# Reshaping a minibinder against a bacterial DNA methyltransferase

The starting design was a 69-residue minibinder that laid its second helix, and the loop before it, against a bacterial DNA methyltransferase. Every structure and binding verdict here came from computation, not experiment.

Target sequence: MTKLYNLKRQKQTRRRLRRDRTKAEAILWSRLRNRQLGYKFRRQYGIGKYVVDFCCPSVKLVVELDGGIHNSPEQAIKDRRRQKFLEDLGLRVKRYLNKDVASNLDDVLKDLFKVCKDLSVGEE

Starting binder: MKEEIKRLLKEVYSKLGYDDYYKFDSYEDALEDIEFQKEIFIKMGGNDEDLLKLMEKAIKLLKEAIKKQ

Structure prediction before any mutation:
Amino acid sequence: MTKLYNLKRQKQTRRRLRRDRTKAEAILWSRLRNRQLGYKFRRQYGIGKYVVDFCCPSVKLVVELDGGIHNSPEQAIKDRRRQKFLEDLGLRVKRYLNKDVASNLDDVLKDLFKVCKDLSVGEE
Amino acid sequence: MKEEIKRLLKEVYSKLGYDDYYKFDSYEDALEDIEFQKEIFIKMGGNDEDLLKLMEKAIKLLKEAIKKQ
Repeated sequence: MTKLYNLKRQKQTRRRLRRDRTKAEAILWSRLRNRQLGYKFRRQYGIGKYVVDFCCPSVKLVVELDGGIHNSPEQAIKDRRRQKFLEDLGLRVKRYLNKDVASNLDDVLKDLFKVCKDLSVGEE
Repeated sequence: MKEEIKRLLKEVYSKLGYDDYYKFDSYEDALEDIEFQKEIFIKMGGNDEDLLKLMEKAIKLLKEAIKKQ
């Protein structure tokens, strides 16, 4: 009983997070596409074994949308491994919360533009 | 986009395991992307000489096409 109930709660949580991520992705893409920030972004982009939400190859930037607080140590380890893999390839990883994309989009876009600009000037 | 370049991009991206990455809006976007993907491939320890030669051929043709625009 308890194990089955917990599996159902986890499945419903994953469905809600997927729905919120899909909405946030569409919102952000509507403002990134067609070089609207002055940089070419691609969505659902392959980098090795991972598919990232967005990538700007010219400044080596990866953008990831995040559903919020993680309560699982296992998920935190997976997230750290993913980020290290991308960073070891010389990529910058920037994360935004789905709720900030949905509710604070102008601030997200201002921050993202600044990150792109800093990366295009400060090559390493 | 010239058909030879399209065929090369399709072959390169298929060998990298990426379907649908060979459709680009411009030669400049394609050149930027394949140069990035080549860098990633090498950094991951990729050493497939035939694939690297295909990437370099595609890069050469893209640069030539951009110069002629």

In the middle of the helix, Phe36 rested among the target's Tyr45, Cys55, Pro57 and Leu91. Toward one end, Asp29 and Asp33, along with the loop's Asp25, paired with the target's Arg35, Lys40 and Arg42. Toward the other, Ile40 and Met44 met the target's Leu89 and Phe85, respectively. Each mutant was compared with the parent, meaning the leading design at that point.

## The loop and the helix edge

Swapping Tyr18 to Glu was predicted to be neutral. The loop tyrosine had leaned on the target's Gly46 and hydrogen-bonded to the backbone of Gly48, while glutamate only grazed Gly46. Those contacts appeared dispensable.

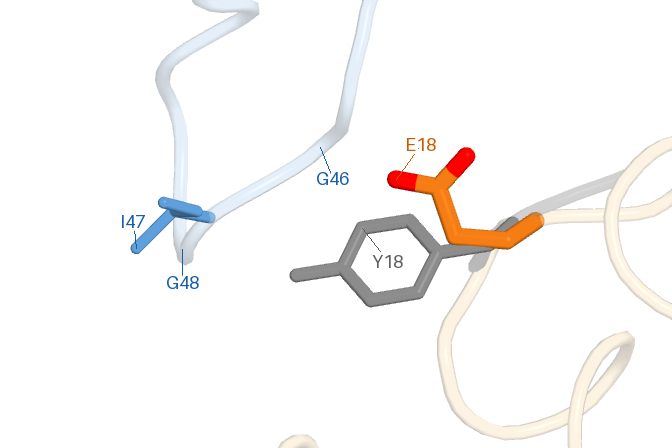
Tyr18 to Glu near target Gly46, Ile47 and Gly48, with the old side chain gray, the new one orange and target residues blue. The close-ups each come from a single predicted structure, whose polar contacts are dashed; the description keeps to bonds found in a majority of the models.

Lys23 to Met also scored level with the parent. Lysine had only brushed the target's Arg42 and methionine found no lasting partner, so little was at stake.

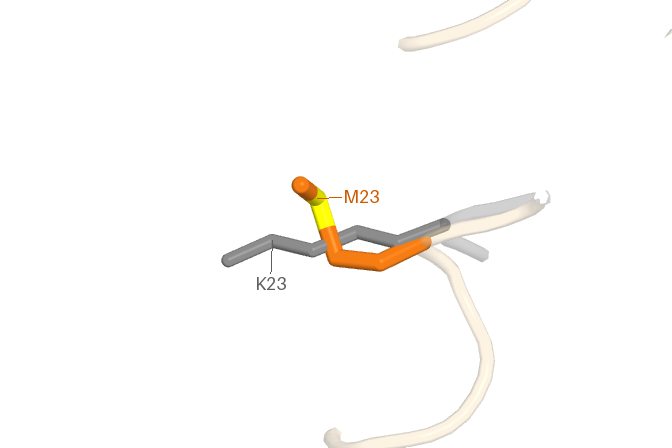
Lys23 to Met, with no target residue near enough to draw.

Combining Tyr18 to Ile, Tyr21 to Trp and Glu39 to Asp left predicted binding about the same. Ile18 still touched the target's Gly46, but Trp21 gave up tyrosine's hydrogen bonds to the backbone of target Gln44 and Gly46. On the helix, the shorter Asp39 lost the salt bridge to the target's Lys60. Together, these losses were tolerated.

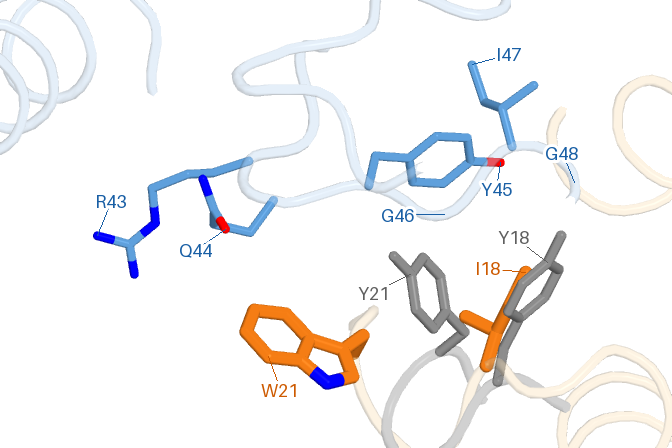
Tyr18 to Ile and Tyr21 to Trp beside the target stretch from Arg43 to Gly48.

Glu39 to Gln, on its own, made no appreciable difference to the score. The salt bridge to the target's Lys60 disappeared, while the binder's Phe36 picked up contact with that lysine. This charge pair seemed optional.

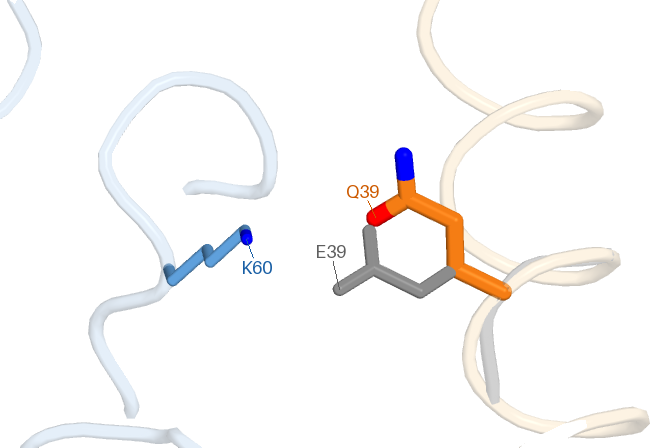
Glu39 to Gln beside target Lys60.

## The basic patch and the middle of the helix

With Asp29 to Ala, predicted binding was far weaker. Aspartate had bridged the target's Arg35 and Lys40, whereas alanine merely skimmed Arg42. Because this swap came alone, it suggested that a negative charge facing this basic patch mattered a great deal.

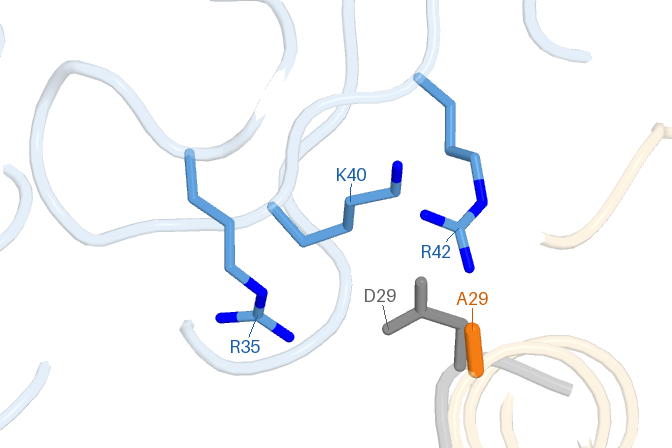
Asp29 to Ala among target Arg35, Lys40 and Arg42.

A mutant carrying Tyr21 to Gln, Asp29 to Tyr and Phe36 to Trp scored far below the parent. Trp36 kept phenylalanine's neighbors, and Gln21 lost the backbone hydrogen bonds. Tyr29 reached the target's Arg35 and Lys40 but could not form salt bridges. The missing charge was a plausible cause, though the swaps could not be separated.

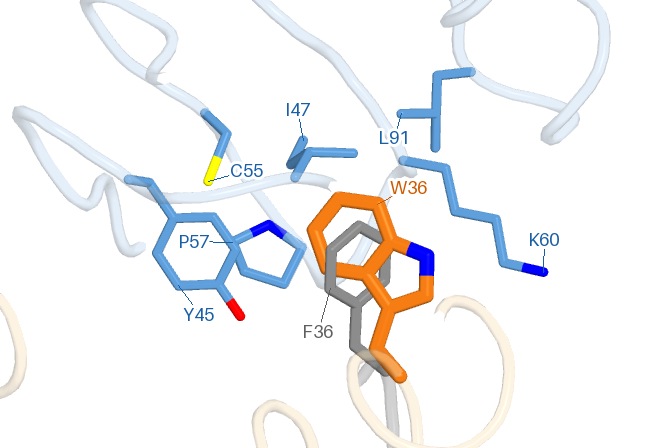
Phe36 to Trp among target Tyr45, Ile47, Cys55, Pro57, Lys60 and Leu91.

Glu39 to Trp was predicted to bind about as well as the parent. The large ring traded the salt bridge for contact with the target's Lys60, Gly90 and Leu91, while the binder's Ile40 and Lys43 lost touch points on target Leu89. Gains and losses may have canceled.

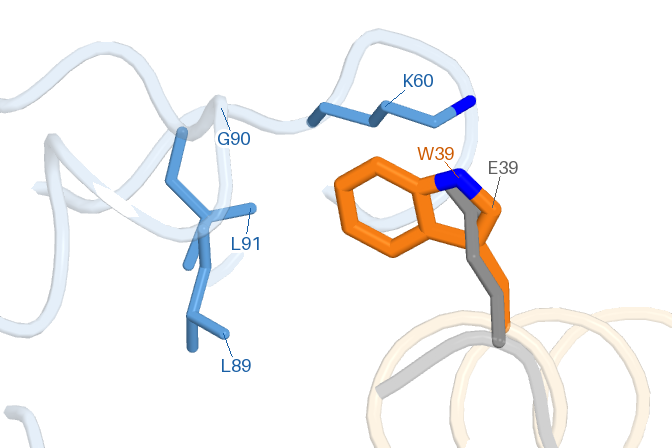
Glu39 to Trp near target Lys60, Leu89, Gly90 and Leu91.

Pairing Glu32 to Asp with Asp33 to Ser was predicted to be deleterious. Asp32 hardly reached the target's Ser58, where glutamate had rested. Ser33 kept the hydrogen bond to target Tyr45 but lost the salt bridge to Arg42. The binder's Asp29 took up that arginine, apparently without making up the difference.

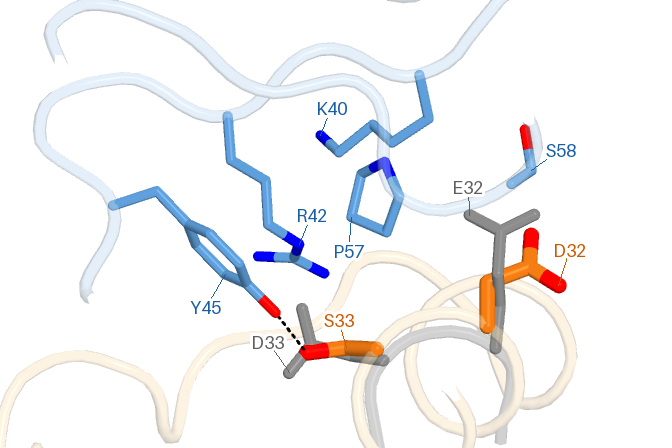
Glu32 to Asp and Asp33 to Ser near target Arg42, Tyr45, Pro57 and Ser58.

Tyr21 to Thr, Glu32 to Phe and Asp33 to Leu together were predicted to bind much worse. Neither Thr21 nor Phe32 held on to the target. Leu33 lay against the target's Arg42 and Tyr45, but a hydrocarbon side chain could offer neither a salt bridge nor a hydrogen bond. The binder's Asp29 also shifted from target Arg35 to Arg42.

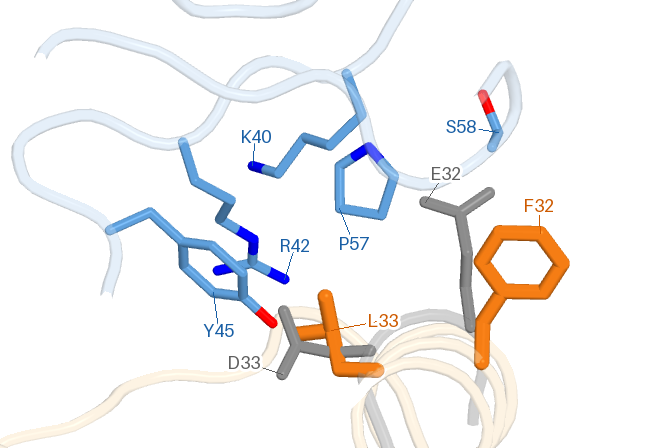
Glu32 to Phe and Asp33 to Leu near target Lys40, Arg42, Tyr45, Pro57 and Ser58.

For Tyr21 to Arg, Asp29 to Gln and Phe36 to Tyr, predicted binding fell sharply. The complex could not be modelled reliably, leaving no new contacts to interpret. Removing the Asp29 charge may have been enough, so this said little about tyrosine at position 36.

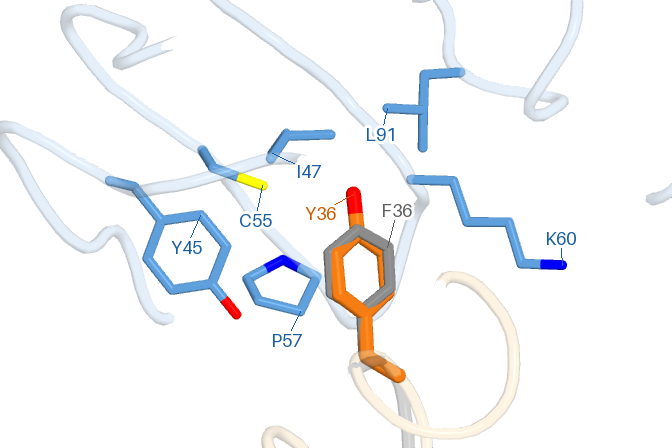
Phe36 to Tyr, overlaid on the parent's pose, among target Tyr45, Cys55, Pro57 and Leu91.

Glu32 to Asp with Asp33 to Thr scored far below the parent. Asp32 had no stable partner, and Thr33 replaced the salt bridge to the target's Arg42 with a hydrogen bond while no longer bonding to Tyr45. Aspartate's ability to serve both residues looked valuable, although position 33 was never changed without position 32.

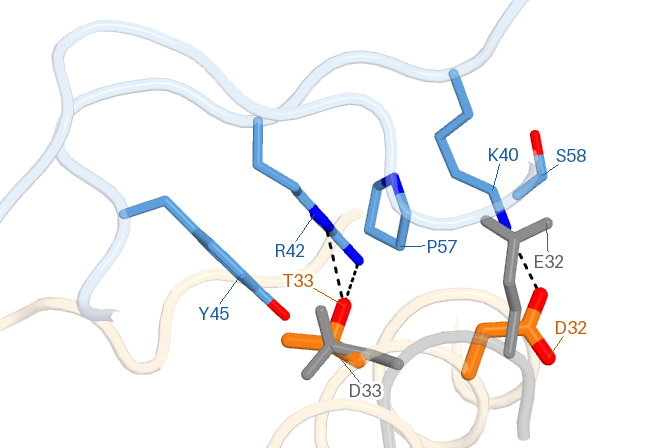
Glu32 to Asp and Asp33 to Thr near target Arg42, Tyr45, Pro57 and Ser58.

## Around the target's Arg42 and Tyr45

Phe24 to Ala scored above the parent and was carried forward. The loop's ring had lain against the target's Arg42, and alanine made no lasting contact. Elsewhere, the binder's Asp29 gained a backbone hydrogen bond with Arg42, and Ile40 touched target Leu91. Both contacts had also appeared in neutral mutants, so they did not clearly explain the gain.

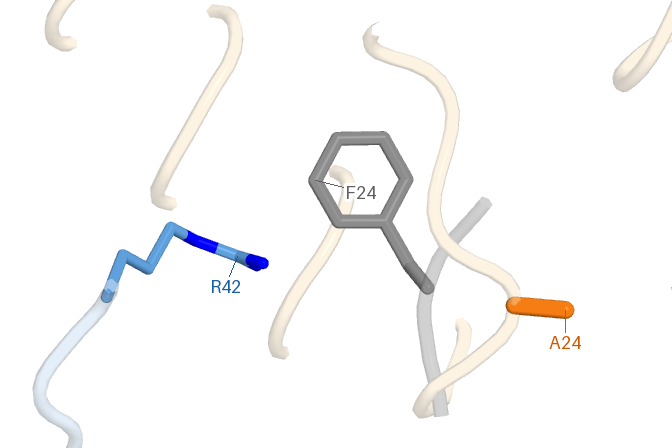
Phe24 to Ala beside target Arg42.

On this new parent, Phe36 to Gln was predicted to be strongly deleterious, and no trustworthy binding arrangement emerged. Phenylalanine had covered the largely nonpolar surface of the target's Tyr45, Cys55, Pro57 and Leu91. A polar amide probably could not replace that packing, which marked the ring as a likely anchor.

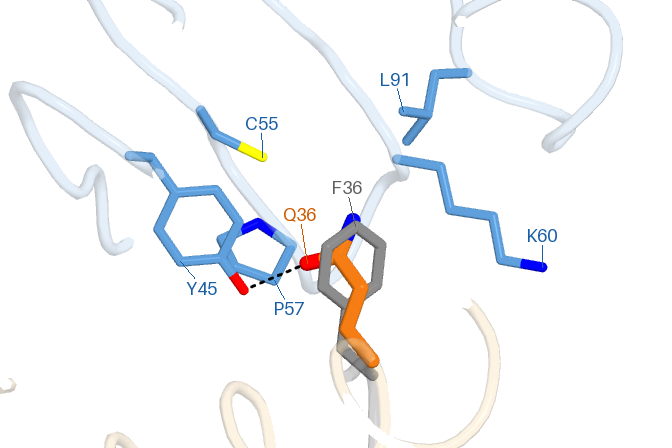
Phe36 to Gln among target Tyr45, Cys55, Pro57, Lys60 and Leu91.

Lys23 to Val was predicted to be neutral. Valine lost the faint contact with the target's Arg42, and the binder's Asp29 regained a salt bridge to target Lys40. As with methionine, this side chain seemed to matter little.

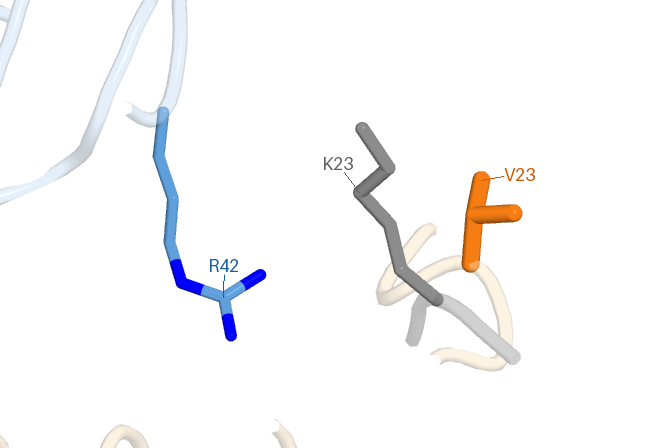
Lys23 to Val near target Arg42.

## The nonpolar flanks and the loop

Tyr21 to Gln, Glu32 to Ile and Ile40 to Leu jointly gave stronger predicted binding, and this mutant became the parent. Tyr21 had drifted off the target in the Ala24 design, whereas Gln21 met the target's Tyr45 and hydrogen-bonded to the Gly46 backbone. Ile32 added target Pro57 to the existing Ser58 contact. Leu40 kept target Leu89 and exchanged Leu91 for Ile47. Better nonpolar packing on either side of Phe36 was a reasonable explanation, but no single swap could be credited.

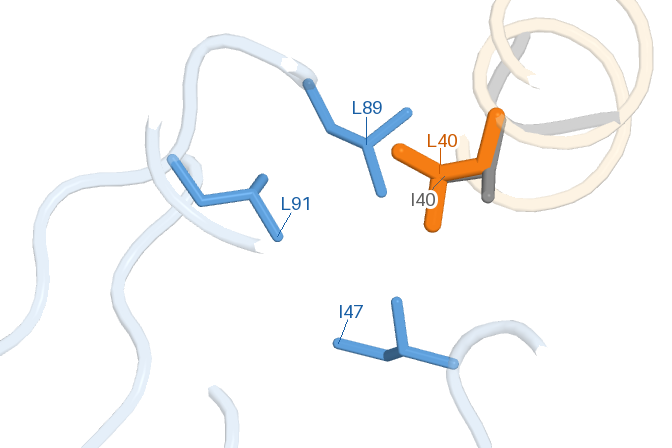
Ile40 to Leu among target Ile47, Leu89 and Leu91.

Next came Gln21 to Met with Ala24 to Phe, which was predicted to bind better and was kept in turn. Met21 lay across the target's Tyr45 and Gly46, and the restored Phe24 returned to Arg42. Both Met21 and the binder's Lys23 formed backbone hydrogen bonds with that arginine, while Asp25 lost a salt bridge to it. Since removing Phe24 had helped earlier, its value may have depended on its neighbors, or methionine may have supplied the gain.

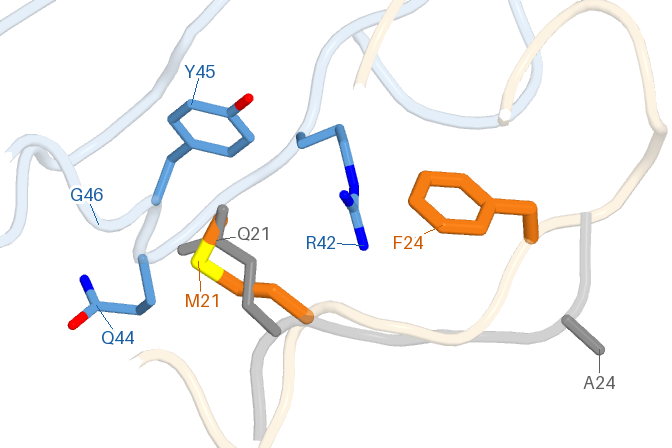
Gln21 to Met and Ala24 to Phe near target Arg42, Gln44, Tyr45 and Gly46.

Predicted binding was much weaker with Phe36 to Asp, Glu39 to Met and Leu40 to Tyr. The model could not place this binder with any certainty. Putting a charge where the ring had met nonpolar target residues was a likely problem, though the bulkier Tyr40 may have contributed.

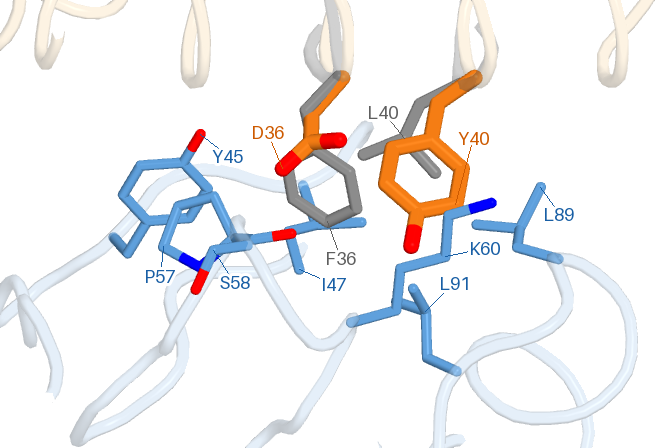
Phe36 to Asp and Leu40 to Tyr, overlaid on the parent's pose, near target Tyr45, Ile47, Pro57, Leu89 and Leu91.

Met21 to Glu, Phe36 to Val and Glu39 to Gln together scored far below the parent. Glu21 came away from the target, and Val36 retained only target Pro57 from the ring's contacts. Gln39, a neutral swap earlier, hydrogen-bonded to the target's Lys60. Valine was probably too small for the site, though losing Met21 could also have mattered.

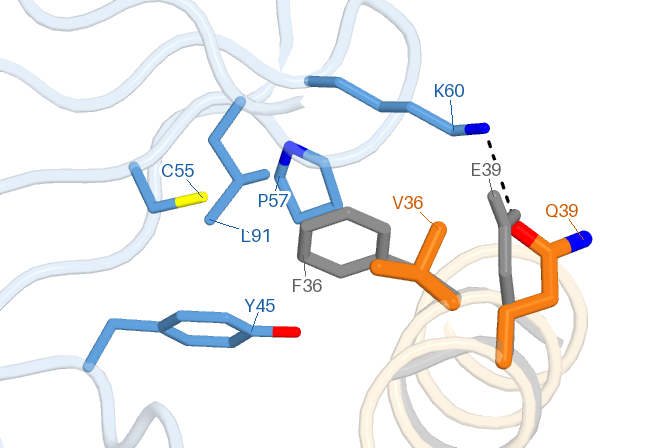
Phe36 to Val and Glu39 to Gln near target Tyr45, Cys55, Pro57, Lys60 and Leu91.

## The complex as a whole

The best design came from the Gln21 to Met and Ala24 to Phe mutant. It differed from the start by Tyr21 to Met, Glu32 to Ile and Ile40 to Leu. It was predicted to bind far better than the starting design, with a confidently modelled interface.

Final binder: MKEEIKRLLKEVYSKLGYDDMYKFDSYEDALIDIEFQKELFIKMGGNDEDLLKLMEKAIKLLKEAIKKQ

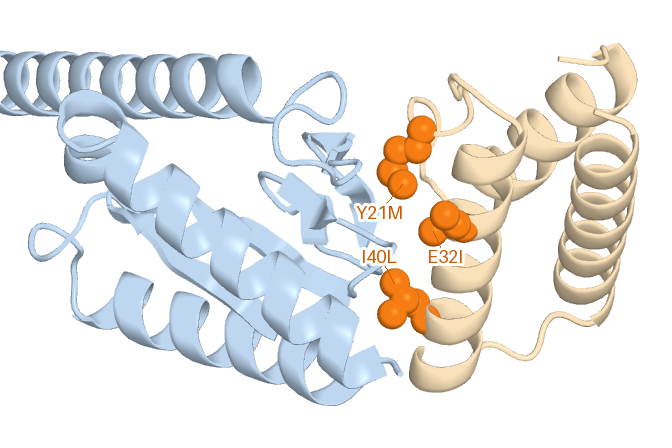
The final complex, with the target pale blue, the binder pale orange and side chains that differ from the start as orange spheres.

## What this target wants

The predictions favored phenylalanine at binder position 36, against the target's Tyr45, Cys55, Pro57 and Leu91, and aspartate at 29, facing its Arg35 and Lys40. Single swaps supported both. Combined swaps also pointed to aspartate at 33, engaging target Arg42 and Tyr45.

Around that core, the favored combination was nonpolar: Met21 on the target's Tyr45 and Gly46, Ile32 on its Pro57 and Ser58, and Leu40 on its Ile47 and Leu89. Binder positions 18, 23 and 39 tolerated varied side chains, and position 24 had no consistent preference. Gln37, Lys43 and Met44 also contacted the target but were never varied.

The predictions argued against removing the charge at binder position 29 or 33, and against small, polar or charged residues at 36. Even other aromatics at 36 remained unsupported, having appeared only in mutants that also lost Asp29.